# A nanobody against a Bacteroidales DUF3256 family protein

The target, a DUF3256 family protein from Bacteroidales or possibly one domain of it: MKRFFLFLFVCGALLPVQAQKMRDVFAHMPDSVLNLLTEYNRLDCIDFIENGQEAKVRNRLDGFSVLQKLTDNYLKLQLTASTEVEMKLLSGADSLEYIALSKTFSAPAKSSLVSLYTLDWKKLPLERYLKAPAFDAFWKQSASMTPAEADTLAALKQKMDLRLTTASFSDSDESLTFRLQPVQLEKEDSVKVSRQIQPLVYEWNRKQFVLPADKE

The starting nanobody: QVQLVESGGGLVQAGGSLRLSCAVSGRTYRIKVYGWFRQAPGKEREFVATITAVVNTTLYADSVKGRFTISRDTAKNMVFLQMNSLKIEDTALYYCAVKLLSNTGDPRDESNYAYWGQGTQVTVSS

Predicted complex (target, then binder):
Amino acid sequence: MKRFFLFLFVCGALLPVQAQKMRDVFAHMPDSVLNLLTEYNRLDCIDFIENGQEAKVRNRLDGFSVLQKLTDNYLKLQLTASTEVEMKLLSGADSLEYIALSKTFSAPAKSSLVSLYTLDWKKLPLERYLKAPAFDAFWKQSASMTPAEADTLAALKQKMDLRLTTASFSDSDESLTFRLQPVQLEKEDSVKVSRQIQPLVYEWNRKQFVLPADKE
Amino acid sequence: QVQLVESGGGLVQAGGSLRLSCAVSGRTYRIKVYGWFRQAPGKEREFVATITAVVNTTLYADSVKGRFTISRDTAKNMVFLQMNSLKIEDTALYYCAVKLLSNTGDPRDESNYAYWGQGTQVTVSS
Repeated sequence: MKRFFLFLFVCGALLPVQAQKMRDVFAHMPDSVLNLLTEYNRLDCIDFIENGQEAKVRNRLDGFSVLQKLTDNYLKLQLTASTEVEMKLLSGADSLEYIALSKTFSAPAKSSLVSLYTLDWKKLPLERYLKAPAFDAFWKQSASMTPAEADTLAALKQKMDLRLTTASFSDSDESLTFRLQPVQLEKEDSVKVSRQIQPLVYEWNRKQFVLPADKE
Repeated sequence: QVQLVESGGGLVQAGGSLRLSCAVSGRTYRIKVYGWFRQAPGKEREFVATITAVVNTTLYADSVKGRFTISRDTAKNMVFLQMNSLKIEDTALYYCAVKLLSNTGDPRDESNYAYWGQGTQVTVSS
């Protein structure tokens, strides 16, 4: 009774909100969002994967697309040989939910585009929900870096004029991970860069993606 | 294939309340709209309420607006019709139905619905 009186004010406003399932969100996707797939293609993918079959369909360019993973809140799709798609459902404040989508292109180096949508597939201004990762944020920081090491790092950064990043979701949480792709470098420099860079793991805080270091 | 089973019908006094349930099973990701329809003796089946599958947008017949509420439990694949302030005129066989993604047209038109339940009787007495 006391908990009911306290929660009558809250519970009187809400029934328990059940999160939407990725399978329903994917089925209801407008063709324009992934225009290589028809509605029929998407429904077949869901049918196949939920029956334990390979979820492979012939797409509109007469190639194949494969739904590789489908959970209640995550999807991974090989759209073409050179394009992967991930989707994530995000729980927002005030019973809102969002669809996050990443397309990763290989040409041959990988790069990603991230988009955010409402549940009814209206595109949201990503900049309100994600502060784009800065190039310098990918580089490991060291409190004991010498001036010579700092000069070497600055020289490596100057050599990187093509600054591609990938973005991936997790199937187990609401994180978004960006990775810098060191491309068009001599082998020696590529090894040095790979040792000096780190992934940036954004966490979803029900309103936006944030880096943990930027919380305050 | 989608299967629908209604429950919660019965006898209720005018001014009373009743909650209908519809258990939905099968390929539910194909569903665009869930609907409640009713058929009184000697009358044609008529639209009562609809709710959309993903964003839960609702529509109501004018005769039930403000008295009836359609809702869903997405996790359990249930559709509900809360009926308040019941009138003798609400006496009917109540059907749950689904409109698929492939079915075009007005959600108030019963001909646009692909799968139907067997119905549950609601009888309102004076």

The site spans target helix residues R23, D24, V25, A27, H28, E39, L43, I46, D47 and E50, with loop residues Q18 to Q20, L119 and D120. Numbering is sequential along each chain and follows no antibody scheme. All structures and effects on binding are computed estimates, untested by experiment. Each design is made from the best so far, the incumbent, and compared with it.

## The CDR loops around target H28 and D47

The first design combines V54I in CDR2 with R108E in CDR3 and is predicted to be helpful. Isoleucine keeps valine's backbone hydrogen bond to target Q20 and its packing on H28, and also reaches target D24 and L119. Binder Y29 adds contact with target A27. Position 108 makes no lasting contact either way. Broader packing may explain the gain, but neither mutation is isolated. Both carry forward.

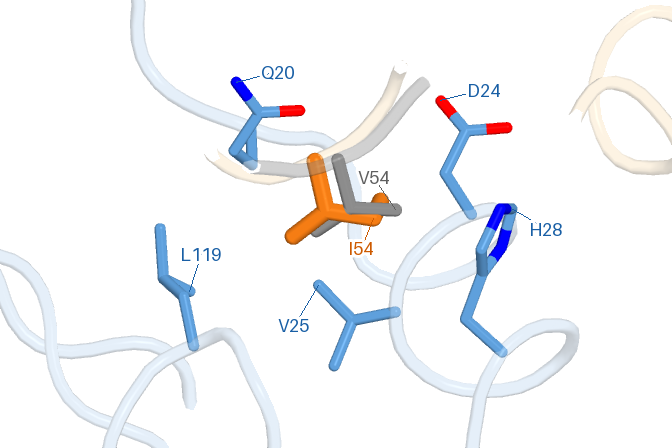
V54I beside target Q20, D24, V25, H28 and L119, with the old side chain gray, the new one orange and target residues blue. In every panel, a dashed line is a polar contact in that particular model; the text counts only contacts that most of the models share.

Pairing R27N with I31Q, both in CDR1, is predicted to be very harmful. In the incumbent, binder R27 forms a salt bridge with target D47, and binder I31 hydrogen-bonds through its backbone to target H28. The mutant has no reliable pose. Neutral asparagine cannot replace the salt bridge, though either mutation could be responsible.

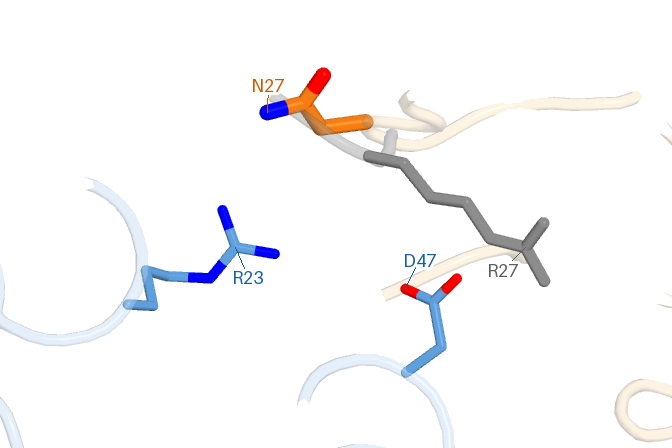
R27N with target R23 and D47.

R30I, in CDR1, is predicted to be very helpful. Binder R30 had a salt bridge to target D47 at the start, but in the incumbent it only packs against target L43. Isoleucine keeps that contact, while binder Y29 loses touch with target A27. A compact hydrophobic group plausibly suits the leucine better than a flexible, charged one. This design becomes the incumbent.

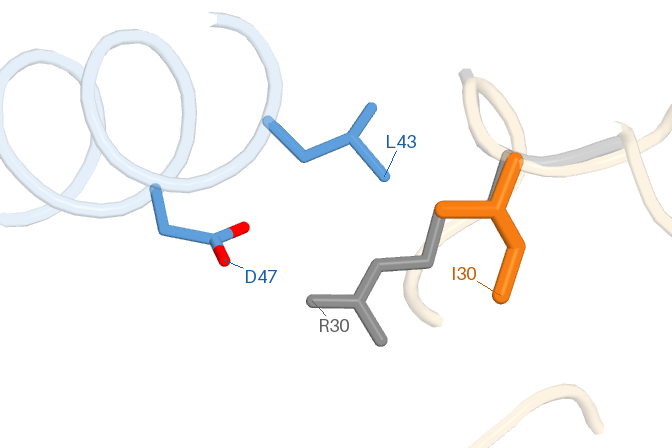
R30I with target L43 and D47.

For I31F in CDR1 together with L101N in CDR3, the prediction is strongly harmful. Binder I31's backbone bond to target H28 and binder L101's packing on target A27 and H28 give way to an uncertain placement. Phenylalanine may crowd the loop, or polar asparagine may cover that surface poorly; this design cannot separate the two.

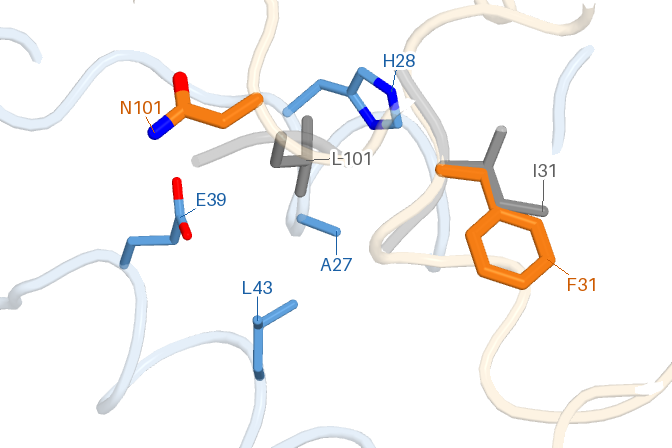
I31F and L101N laid onto the incumbent's pose, with target A27, H28, E39 and L43.

On its own, I54D is predicted to be very harmful. The incumbent's isoleucine lies against target D24, H28 and L119, whereas aspartate yields no dependable binding arrangement. It probably sacrifices hydrophobic packing while placing a negative charge near the acidic D24.

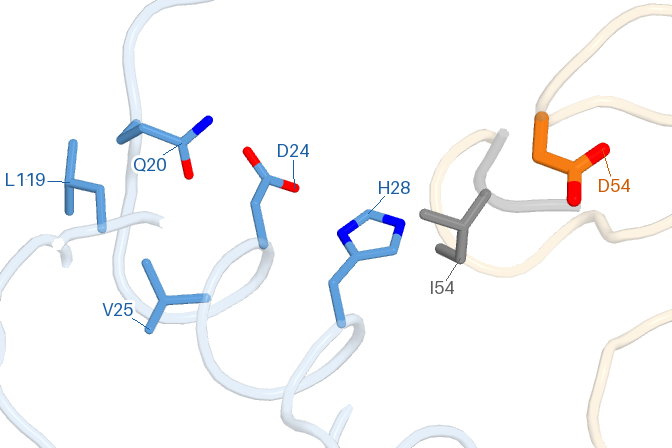
I54D with target Q20, D24, V25, H28 and L119.

## CDR1 and its neighbors along target R23, L43 and D47

Combining I30L with the CDR2 mutation N56D is also predicted to be highly harmful. Leucine touches target L43 just as isoleucine does, position 56 has no persistent contact in either form, and binder Y29 regains target A27. These contacts do not explain the loss. Side-chain shape at 30 and the new charge at 56 both remain candidates.

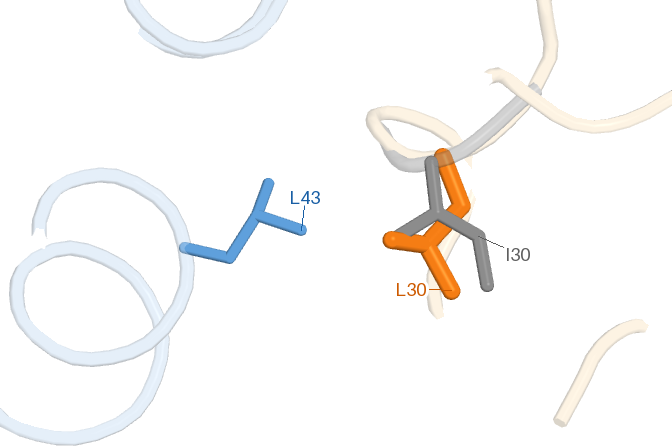
I30L with target L43.

Y29K, in CDR1, is predicted to do great harm. The tyrosine rests on target R23, L43, I46 and D47 and hydrogen-bonds to D47. With lysine, the complex cannot be placed with confidence. Although lysine could in principle pair with an acid, it lacks the broad ring that seems to suit this surface.

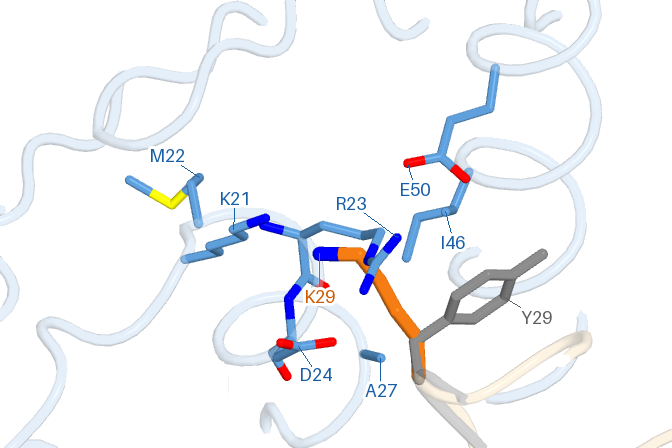
Y29K laid onto the incumbent's pose, with target K21, M22, R23, D24, A27, I46 and E50.

The single mutation R27T is predicted to be severely harmful. Arginine's salt bridge to target D47 is gone, and no trustworthy pose emerges. Threonine can form hydrogen bonds, but it is short and uncharged, suggesting that polarity alone is insufficient here.

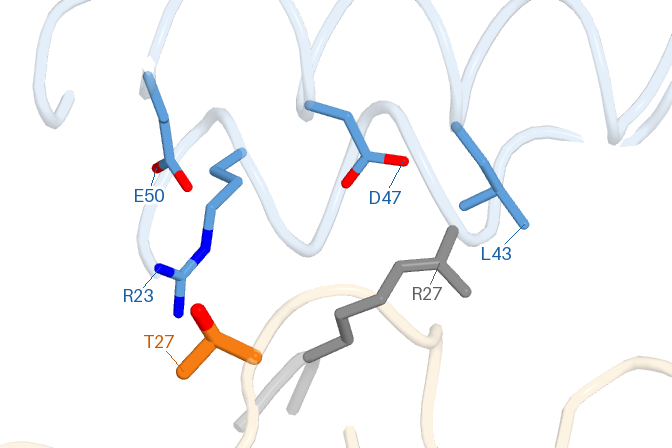
R27T laid onto the incumbent's pose, with target R23, L43, D47 and E50.

Together, Y29F and I54L are predicted to be harmless, leaving the result about unchanged. Phenylalanine keeps the packing on target R23, L43 and I46 and adds A27, but loses both the packing and the hydrogen bond at D47. Binder T28 also loses its hydrogen bond to target R23. Leucine at 54 retains isoleucine's contacts and adds packing on target Q20 and V25. The ring at 29 may matter more than its hydroxyl, although gains and losses could be cancelling. The incumbent stays.

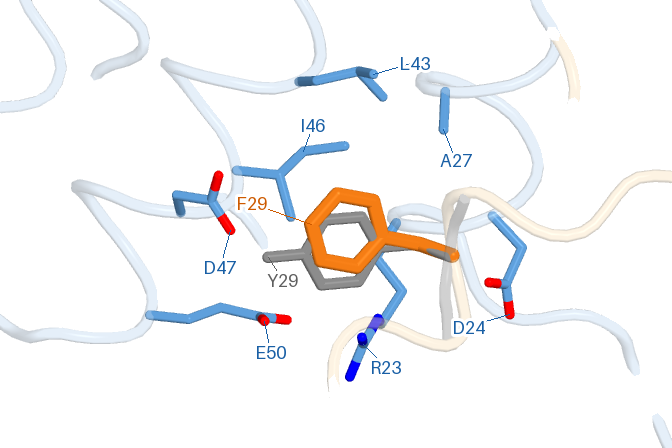
Y29F with target R23, D24, A27, L43, I46, D47 and E50.

With R27L, the predicted effect is very harmful. Leucine offers hydrocarbon surface but no charge to pair with target D47, and the modelled placement becomes unreliable. Hydrophobicity appears to be no substitute for the salt bridge.

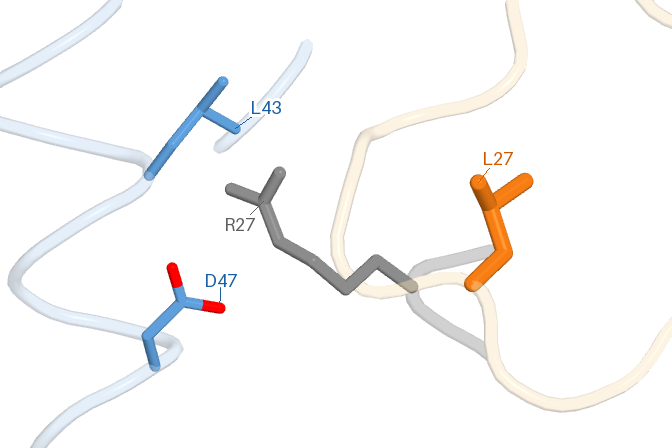
R27L laid onto the incumbent's pose, with target L43 and D47.

## CDR3 and the surrounding loops at target A27 and H28

A design carrying T28R in CDR1 and L101S is predicted to be strongly harmful. Binder T28 ordinarily hydrogen-bonds to target R23, while binder L101 covers target A27 and H28. The mutant has no well-defined pose. Arginine might repel R23, and serine might leave the leucine's patch uncovered, but their shares are unknown.

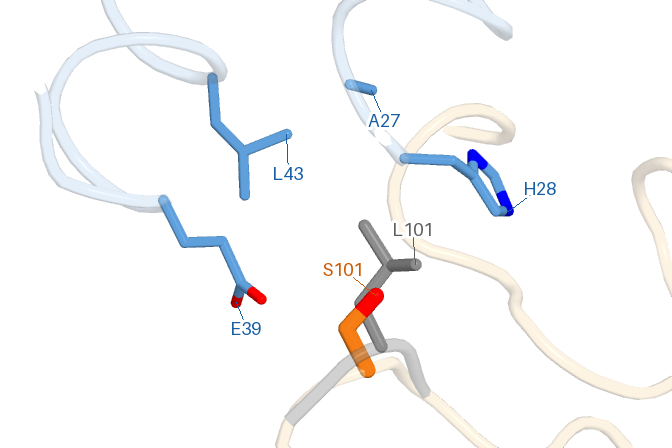
L101S laid onto the incumbent's pose, with target A27, H28, E39 and L43.

L101V alone is predicted to be very harmful. Valine still touches target H28 but trades A27 for E39, and binder S102 gains a backbone hydrogen bond to target E39. The new contacts evidently do not compensate. Since valine is also hydrophobic, leucine's length and shape probably matter.

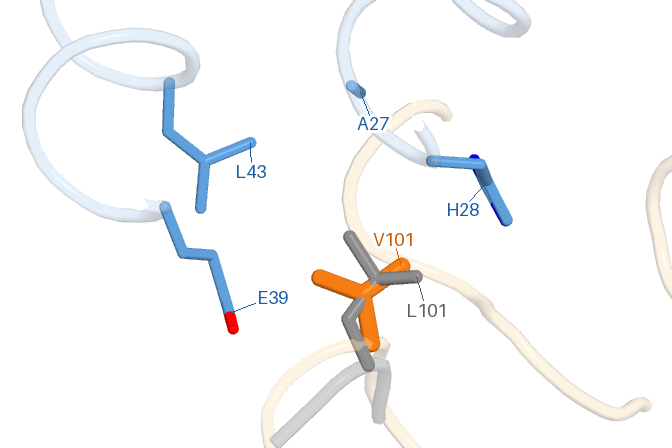
L101V with target A27, H28, E39 and L43.

## CDR1 and CDR2 across the site

R27W is predicted to be highly harmful. Tryptophan supplies bulk and a hydrogen-bond donor, yet it cannot form arginine's salt bridge with target D47, and no convincing pose results. Every replacement tried here removes the positive charge, which is the simplest common explanation.

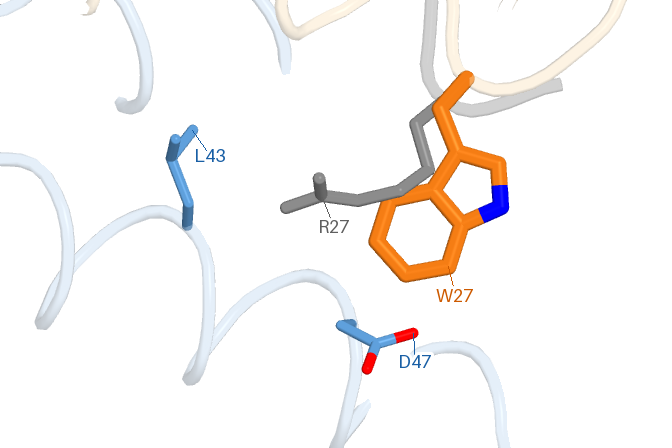
R27W with target L43 and D47.

The pairing of V33N in CDR1 with I54V is predicted to be helpful. Position 33 has no stable target contact before or after. Valine at 54 keeps the packing on target D24 and H28 but gives up L119 and the backbone bond to Q20, while binder Y29 loses target L43. These losses do not explain the gain. Asparagine might influence loop shape, but neither mutation can be credited alone. Both are kept.

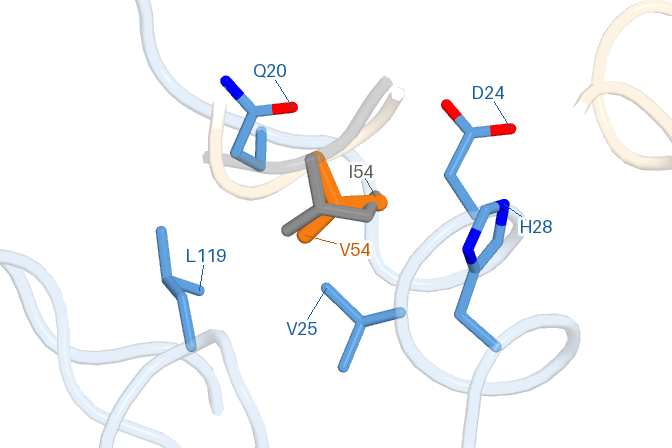
I54V with target Q20, D24, V25, H28 and L119.

## The whole interface

That last design is the best overall, with a confidently modelled interface and a large predicted improvement over the start. It carries R30I, V33N and R108E, with position 54 back at valine.

Its sequence: QVQLVESGGGLVQAGGSLRLSCAVSGRTYIIKNYGWFRQAPGKEREFVATITAVVNTTLYADSVKGRFTISRDTAKNMVFLQMNSLKIEDTALYYCAVKLLSNTGDPEDESNYAYWGQGTQVTVSS

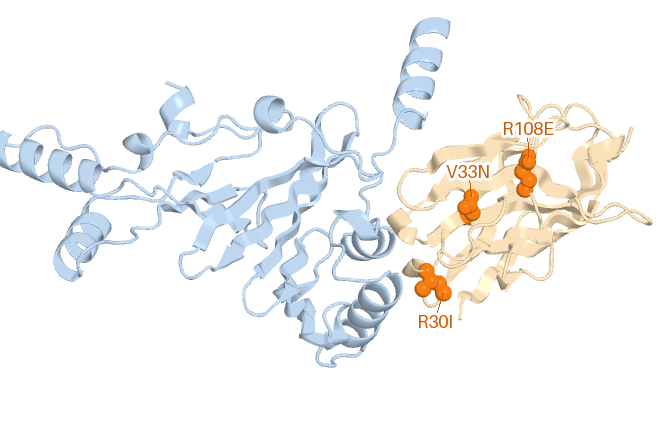
The final complex, with the target pale blue, the binder pale orange and side chains that differ from the start as orange spheres.

The predictions favor a binder with arginine at 27 to pair with target D47, an aromatic ring at 29 over target R23 and I46, and isoleucine at 30 against target L43. They favor leucine at 101 across target A27 and H28, and an aliphatic residue at 54 beside target D24 and H28, with no clear order among valine, isoleucine and leucine.

Supporting contacts, never tested individually, come from binder T28 to target R23, binder I31's backbone to target H28, binder V55 to target L119 and D120, and a backbone hydrogen bond between framework T74 and target Q18. The predictions argue against removing the charge at 27, putting lysine at 29 or aspartate at 54, and shortening the side chain at 101.